# A minibinder for a SUF system NifU family protein

Our target is a SUF system NifU family Fe-S cluster assembly protein from Microbacteriaceae.

Target sequence: MSRQDLRNLYQDVLVDHSHERHGYGLLEDPTAESHGINRSCGDEITLHIRAGDGVIESVGWTGHGCAISQASASMLSDIVAGLTRDECTRCLDRFRSMLQSRGKDDGDEELLGDAVALSGVSLYPPRINCAMLAWTALEDGLTRIDA

Starting binder: SLRAGGVEIDAEYEDDDTVRVRVTVRLDLADDAYNEVFYNFLDVRDPDGRALPVDVDREIDGDRLTMTFTFDIPARDATEDYLRQLFAQVAAIQ

Computed backbone of the complex, before any changes:
């Protein structure tokens, strides 16, 4: 697969997630609720986490945001299902590191799954906040279930 | 419709209350600008500043890339001023 083919694939994965919006919709009986706000544009997310037996069972989310923020929330929803809190934190730290890499870190598909498709966002600083929105809400949400 | 420099914007009624806006950008595949257009134009907003769902279609023909961004807005928001501002936003990337 050429470099151009990989770039095209990642863009298609991003677009597909922005439409499919995995995990969209608030949960009936969440363990925690957290909120994310991108203060530069006013975009918001509400994130529900359902956790039990030491693992995240599922997440649900709603909010307004650009296609990158929607795709990122969709990817996050797939990744965290079945993970422990520590595993979620590792994913979050890895994702943040990829986005701060200025194009030098293509991520780790074993840990991040489809979210590696957002690696190109690290070259476009205004879009980094879009990609991080759901993950900052996750970070806050994880602290709420730790109490 | 608006057209200049490889950018075309069309707006059509989908129903009495909804206008479908289509932004078409034609670029050379060797031009790094296409990634910048892709990542930045995924943030399409209505006049109140709320992000809109956008559908992206990409077509490659030889060295040429055509990207089409499609989204719906309320008909009351589909003003000449809105479309001109949208065009200016896209043109500024190039």
């Amino acid at each position: 697969m050429s470099r151009q083919d990989l770039r095209n694939l990642y863009q298609d994965v991003l677009v597909d997630h922005s439409h499919e919006r995995h995990g969209y919709g608030l949960l009936e009986d969440p363990t925690a609720e957290s909120h994310g706000i991108n203060r530069s544009c006013g975009d918001e997310i509400t994130l529900h986490i359902r956790a039990g037996d030491g693992v995240i069972e599922s997440v649900g989310w709603t909010g307004h945001g650009c296609a990158i923020s929607q795709a990122s929330a969709s990817m996050l929803s797939d990744i965290v299902a079945g993970l422990t809190r520590d595993e979620c934190t590792r994913c979050l730290d890895r994702f943040r590191s990829m986005l701060q890499s200025r194009g030098k870190d293509d991520g780790d598909e074993e840990l991040l799954g489809d979210a590696v498709a957002l690696s190109g966002v690290s070259l476009y600083p205004p879009r980094i906040n879009c990609a991080m929105l759901a993950w900052t809400a996750l970070e806050d949400g994880l602290t709420r279930i730790d109490a | 419709s608006l057209r200049a420099g490889g950018v075309e914007i069309d707006a059509e009624y989908e129903d009495d209350d909804t206008v479908r806006v289509r932004v078409t950008v034609r670029l050379d595949l060797a031009d790094d600008a296409y990634n910048e257009v892709f990542y930045n134009f995924l943030d399409v907003r209505d006049p109140d500043g709320r992000a809109l769902p956008v559908d992206v279609d990409r077509e490659i023909d030889g060295d040429r890339l055509t990207m089409t961004f499609t989204f719906d807005i309320p008909a009351r928001d589909a003003t000449e001023d809105y479309l001109r501002q949208l065009f200016a936003q896209v043109a500024a990337i190039q």

Every structure here is predicted, and every verdict on binding is computed from those structures rather than measured.

## 1. p.Gly49Leu and p.Ile60Ser

Relative to the starting design, p.Gly49Leu with p.Ile60Ser is predicted to bind worse, so we leave it. The binder's loop Gly49 and strand Ile60 only graze target Cys41 and Asn8, and neither replacement holds a contact. The pose shifts: the binder gains contacts with target Tyr124, but its Leu42 loses target Leu14, Ala67 and Ile68, which may be the real cost.

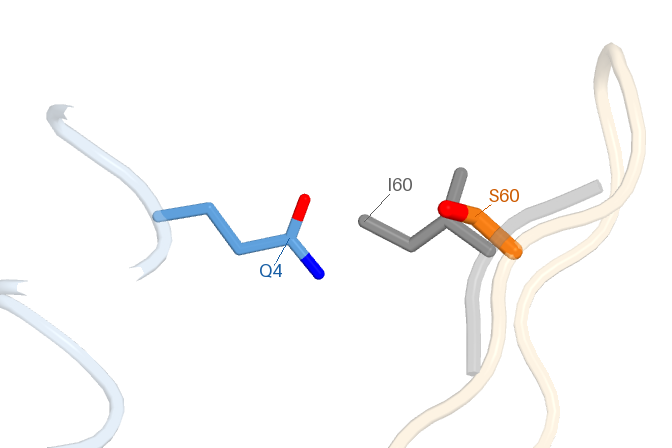
Here is p.Ile60Ser near target Gln4, with the old binder laid onto the new pose, the old side chain gray, the new one orange and target residues blue. These views use one predicted model apiece and draw its polar contacts as dashes; a bond that most other predictions lack is treated as absent in the text.

## 2. p.Ala11Pro

The p.Ala11Pro variant is a keeper: it is predicted to bind better and becomes our working design. Neither residue at this loop position makes steady contact with the target, so contacts don't explain the gain. Proline restricts the backbone and perhaps steadies the loop.

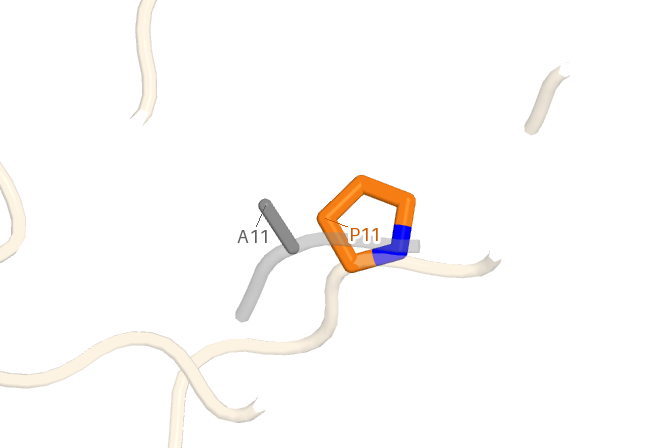
This is p.Ala11Pro, with no target residue close enough to draw.

## 3. p.Leu29Val, p.Leu42Tyr, p.Arg45Gln and p.Val56Ile

Together, p.Leu29Val, p.Leu42Tyr, p.Arg45Gln and p.Val56Ile are computed to be strongly unfavorable. On the binder's first helix, Leu42 nestles against target Leu14, Ala67 and Ile68, with a backbone hydrogen bond to Ala67. The bulkier tyrosine keeps only Ile68 of these and leans toward Cys66 and Arg127.

Uncharged Gln45 loses the salt bridge to the target's Asp43, and the shorter Val29 just brushes target Gln4. Ile56 trades target Val15 for Ala67 and His19. We can't apportion the blame.

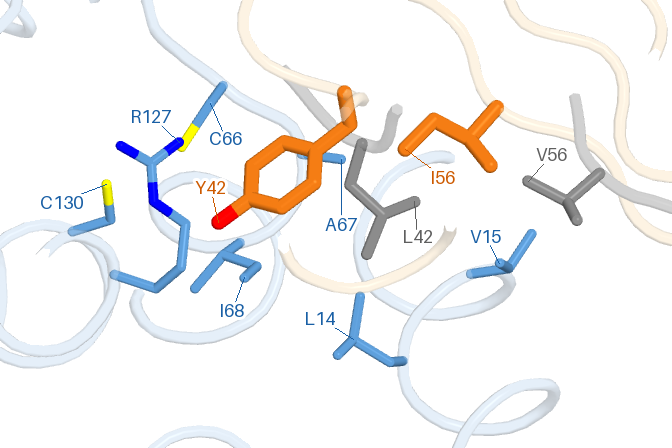
We see p.Leu42Tyr and p.Val56Ile among target Leu14, Val15, Cys66, Ala67, Ile68 and Arg127.

## 4. p.Phe38His, p.Arg45Lys, p.Arg50Lys and p.Asp55Gln

Against the working design, p.Phe38His, p.Arg45Lys, p.Arg50Lys and p.Asp55Gln are predicted to bind far worse. No reliable complex emerges, so we can only ask what is disturbed. Binder Phe38 lies against target Gln11 and Val15, where a smaller, more polar histidine may fit poorly. The other changes alter the binder's salt bridge to target Asp43, its glancing contact with His64 and its hydrogen bond to His19.

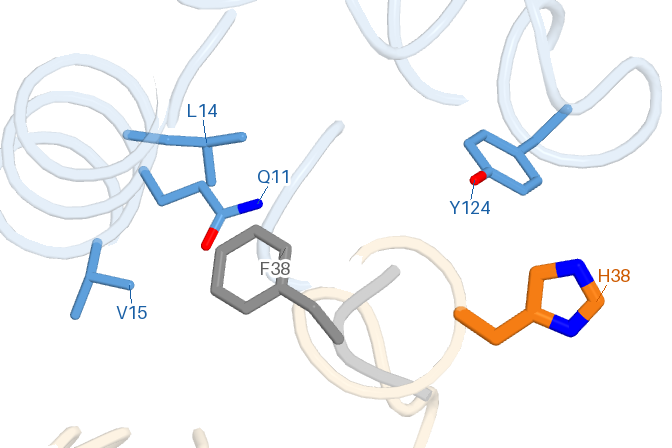
With the variant laid onto the earlier pose, p.Phe38His appears beside target Gln11, Leu14, Val15 and Tyr124.

## 5. p.Tyr34Phe, p.Glu36Asp, p.Tyr39Arg and p.Leu42Ala

The variant with p.Tyr34Phe, p.Glu36Asp, p.Tyr39Arg and p.Leu42Ala is one to drop, with far worse predicted binding. Its placement is uncertain, but look at what the first helix gives up. Tyr34, which hydrogen-bonds to target Gln4, Asn8 and Gln11, loses its hydroxyl. Tyr39's ring, resting on target Gly120, Val121 and Tyr124, gives way to a flexible, charged chain. Glu36 and Leu42, both packed against the target, get shorter.

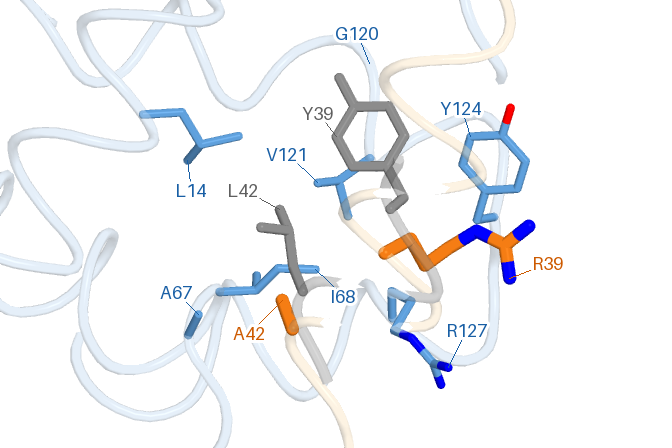
Here are p.Tyr39Arg and p.Leu42Ala with target Leu14, Ala67, Ile68, Gly120, Val121 and Tyr124.

## 6. p.Asn35Tyr, p.Tyr39Lys, p.Asp43Ala and p.Arg45Phe

Combining p.Asn35Tyr, p.Tyr39Lys, p.Asp43Ala and p.Arg45Phe is highly unfavorable in the prediction, and the binder finds no convincing position. In the working design, binder Asp43 pairs with target Arg127, and binder Arg45 with the target's own Asp43. Alanine and phenylalanine cannot form these salt bridges. We also lose the ring at binder position 39 and put a bulky one where Asn35 hydrogen-bonds to target Gln11.

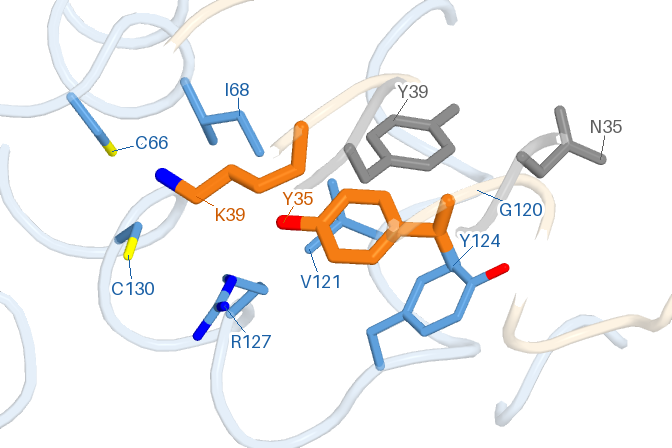
This view shows p.Tyr39Lys and p.Asn35Tyr with target Ile68, Gly120, Val121, Tyr124 and Arg127.

## 7. p.Leu42Ile, p.Asp43Asn, p.Arg45Lys and p.Asp55Glu

Compared with the working design, p.Leu42Ile, p.Asp43Asn, p.Arg45Lys and p.Asp55Glu are expected to bind worse. These changes look conservative, yet each gives something up. Ile42, branching nearer the backbone, loses target Leu14 and the hydrogen bond to Ala67. Asn43 still touches target Cys66 and Arg127 but has no charge for a salt bridge. Lys45 keeps its charge yet misses target Asp43, and Glu55 only skims target His19. New backbone hydrogen bonds elsewhere apparently don't compensate.

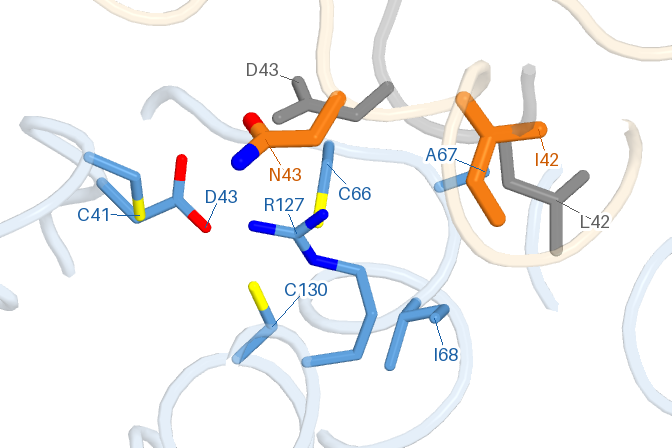
We see p.Leu42Ile and p.Asp43Asn near target Cys66, Ala67, Ile68 and Arg127.

## 8. p.Tyr39Ser and p.Val56Met

We discard the p.Tyr39Ser and p.Val56Met variant, which is predicted to bind far worse and has no dependable pose. Serine is presumably too small to cover target Gly120, Val121 and Tyr124 as Tyr39 does. But the longer methionine could also disturb the binder strand's packing on target Val15.

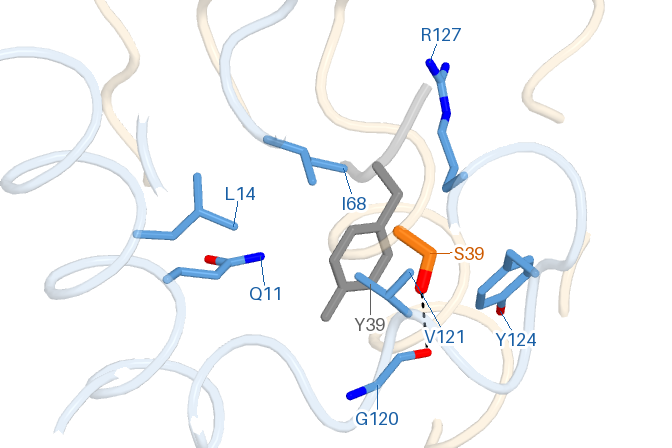
Here is p.Tyr39Ser facing target Ile68, Gly120, Val121, Tyr124 and Arg127.

## 9. p.Val54Arg

On its own, p.Val54Arg is computed to be very unfavorable. The binder's loop Val54 hydrogen-bonds to target His19 through its backbone; with arginine, only faint contact with His19 and Val15 remains. Binder Asp43 and Ala51 also lose their packing on target Cys66 and Gly65. So a side chain can matter even when the backbone makes the bond, probably by influencing how the loop sits.

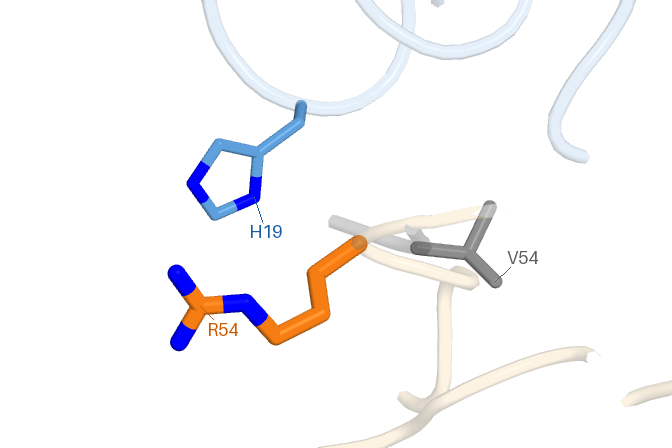
With the old binder laid onto the new pose, p.Val54Arg appears beside target His19.

## 10. p.Asn35Gln, p.Glu36Phe, p.Phe38Gln and p.Arg45Asn

Next to the working design, p.Asn35Gln, p.Glu36Phe, p.Phe38Gln and p.Arg45Asn are predicted to bind far worse, with no trustworthy docking. Polar glutamine replaces the ring against target Gln11 and Val15, and neutral Asn45 cannot form the salt bridge to target Asp43. Both binder positions 35 and 36, which touch target Tyr124, grow larger. Any of these could contribute.

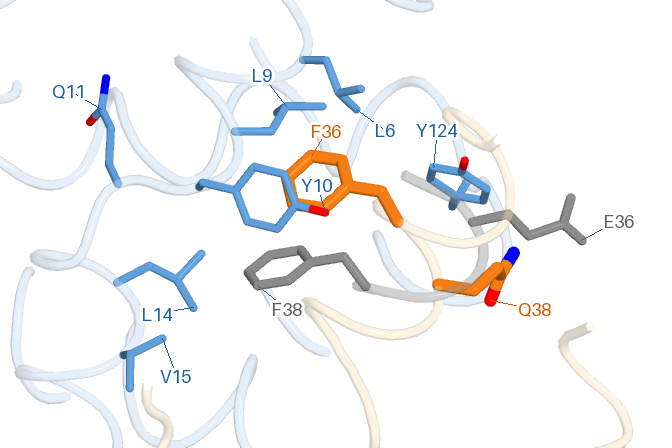
This is p.Phe38Gln and p.Glu36Phe, with target Gln11, Leu14, Val15 and Tyr124.

## 11. p.Asn35Glu and p.Phe71Tyr

The p.Asn35Glu and p.Phe71Tyr variant stays, as it is predicted to bind better, and is now the working design. Binder position 35 exchanges its hydrogen bond to target Gln11 for a salt bridge with Arg7, while still packing on Tyr124. Binder Tyr39 gains target Ile68 and Arg127, though Leu42 loses Leu14. The new charge pair is a plausible explanation, but strand position 71, which has no steady target contact, could help indirectly.

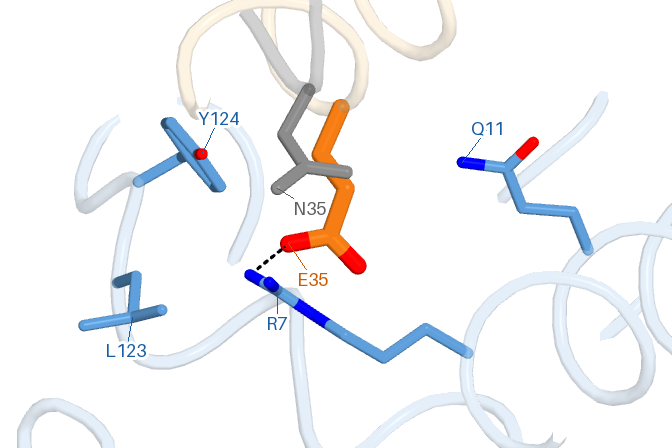
Here is p.Asn35Glu with target Arg7, Gln11, Leu123 and Tyr124.

## 12. p.Asp16Ala, p.Thr18Val, p.Met67Trp and p.Gln85Arg

As a group, p.Asp16Ala, p.Thr18Val, p.Met67Trp and p.Gln85Arg are computed to be favorable, and we carry them all forward. None of the old residues holds a target contact. Of the new ones, only Trp67 does, its broad ring reaching from a strand to target Gln11.

Meanwhile, binder Tyr34 gains hydrogen bonds to target Gln4 and Gln11, and Leu42 recovers Leu14, while Leu29 and Arg58 give up some contacts. Tryptophan may be filling out the interface, but the other changes could act through the fold.

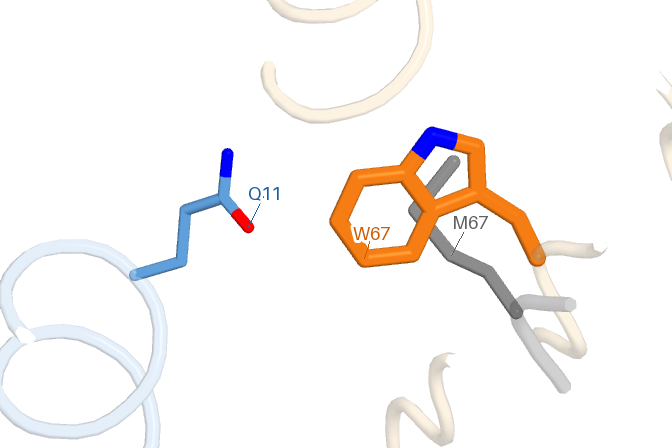
We see p.Met67Trp beside target Gln11.

## 13. p.Asp55Glu

Relative to the working design, p.Asp55Glu is predicted to bind about the same, so we keep aspartate. The longer glutamate loses this strand position's hydrogen bond to target His19. That bond seems to contribute little, which suggests that step 7's loss came mainly from its other changes.

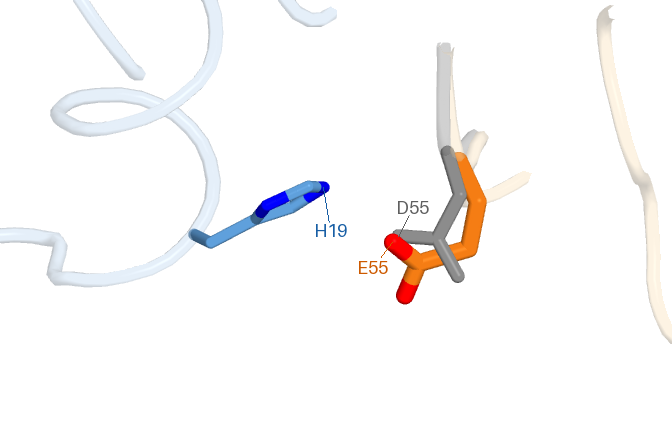
This is p.Asp55Glu next to target His19.

## 14. p.Tyr34Phe, p.Glu35Met, p.Tyr39Val and p.Ile60Pro

Out goes the variant with p.Tyr34Phe, p.Glu35Met, p.Tyr39Val and p.Ile60Pro, predicted to bind far worse. Lacking a hydroxyl, Phe34 loses the hydrogen bonds to target Gln4, Asn8 and Gln11. Neutral Met35 loses the salt bridge to target Arg7. Little Val39 retains target Ile68 and Arg127 but no longer reaches Gly120, Val121 or Tyr124. Proline may also distort the strand, where binder Arg58 loses its hydrogen bonds to target Asn8 and Gln11.

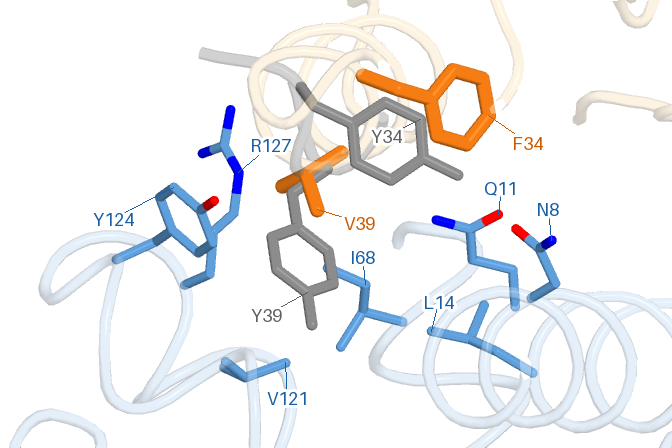
Here are p.Tyr39Val and p.Tyr34Phe with target Asn8, Gln11, Ile68, Val121, Tyr124 and Arg127.

## 15. p.Asp55Glu and p.Glu80Asp

Pairing p.Asp55Glu with p.Glu80Asp has essentially no predicted effect, and the working design stands. Glu55 again just grazes target His19, and position 80, on the binder's second helix, makes no steady target contact either way.

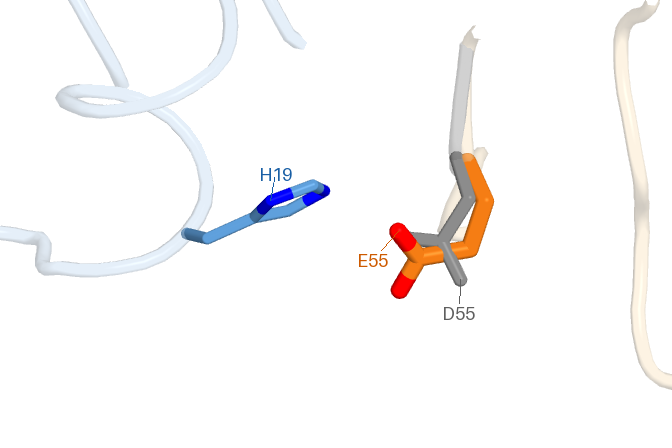
We see p.Asp55Glu alongside target His19.

## What this target wants

The best design comes from step 12 and carries p.Ala11Pro, p.Asp16Ala, p.Thr18Val, p.Asn35Glu, p.Met67Trp, p.Phe71Tyr and p.Gln85Arg. It is predicted to bind far better than the start, with a confidently modelled interface.

Final binder: SLRAGGVEIDPEYEDADVVRVRVTVRLDLADDAYEEVFYNFLDVRDPDGRALPVDVDREIDGDRLTWTFTYDIPARDATEDYLRRLFAQVAAIQ

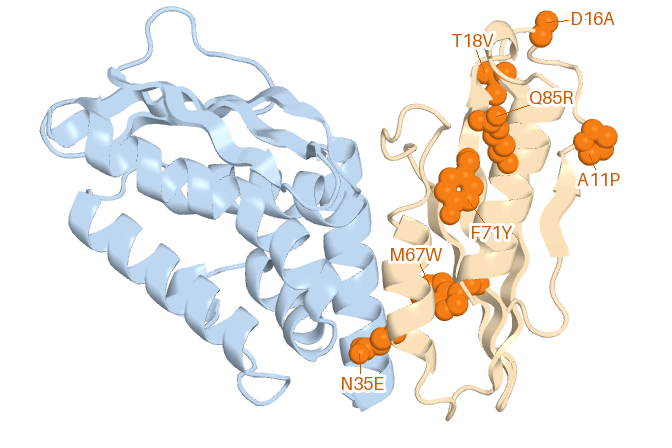
In the whole final complex, the target is pale blue and the binder pale orange, with side chains that differ from the start as orange spheres.

So what do the predictions favor? Mostly, an intact first helix on the binder: Tyr34 offering its hydroxyl to target Gln4, Asn8 and Gln11, Phe38 against Val15, Tyr39 spanning Gly120, Val121 and Tyr124, and Leu42 against Leu14 and Ala67.

Around that core, they favor complementary charges: binder Glu35 with target Arg7, binder Asp43 with target Arg127, binder Arg45 with target Asp43, and binder Arg58 with target Asp12. Tryptophan suits binder position 67, beside target Gln11, and position 55 takes either acidic residue.

They argue against arginine in place of binder Val54, against losing the helix's aromatic rings or reshaping Leu42, and against breaking the salt bridges. Only the first of those warnings rests on an isolated change; the rest are inferred from changes made together.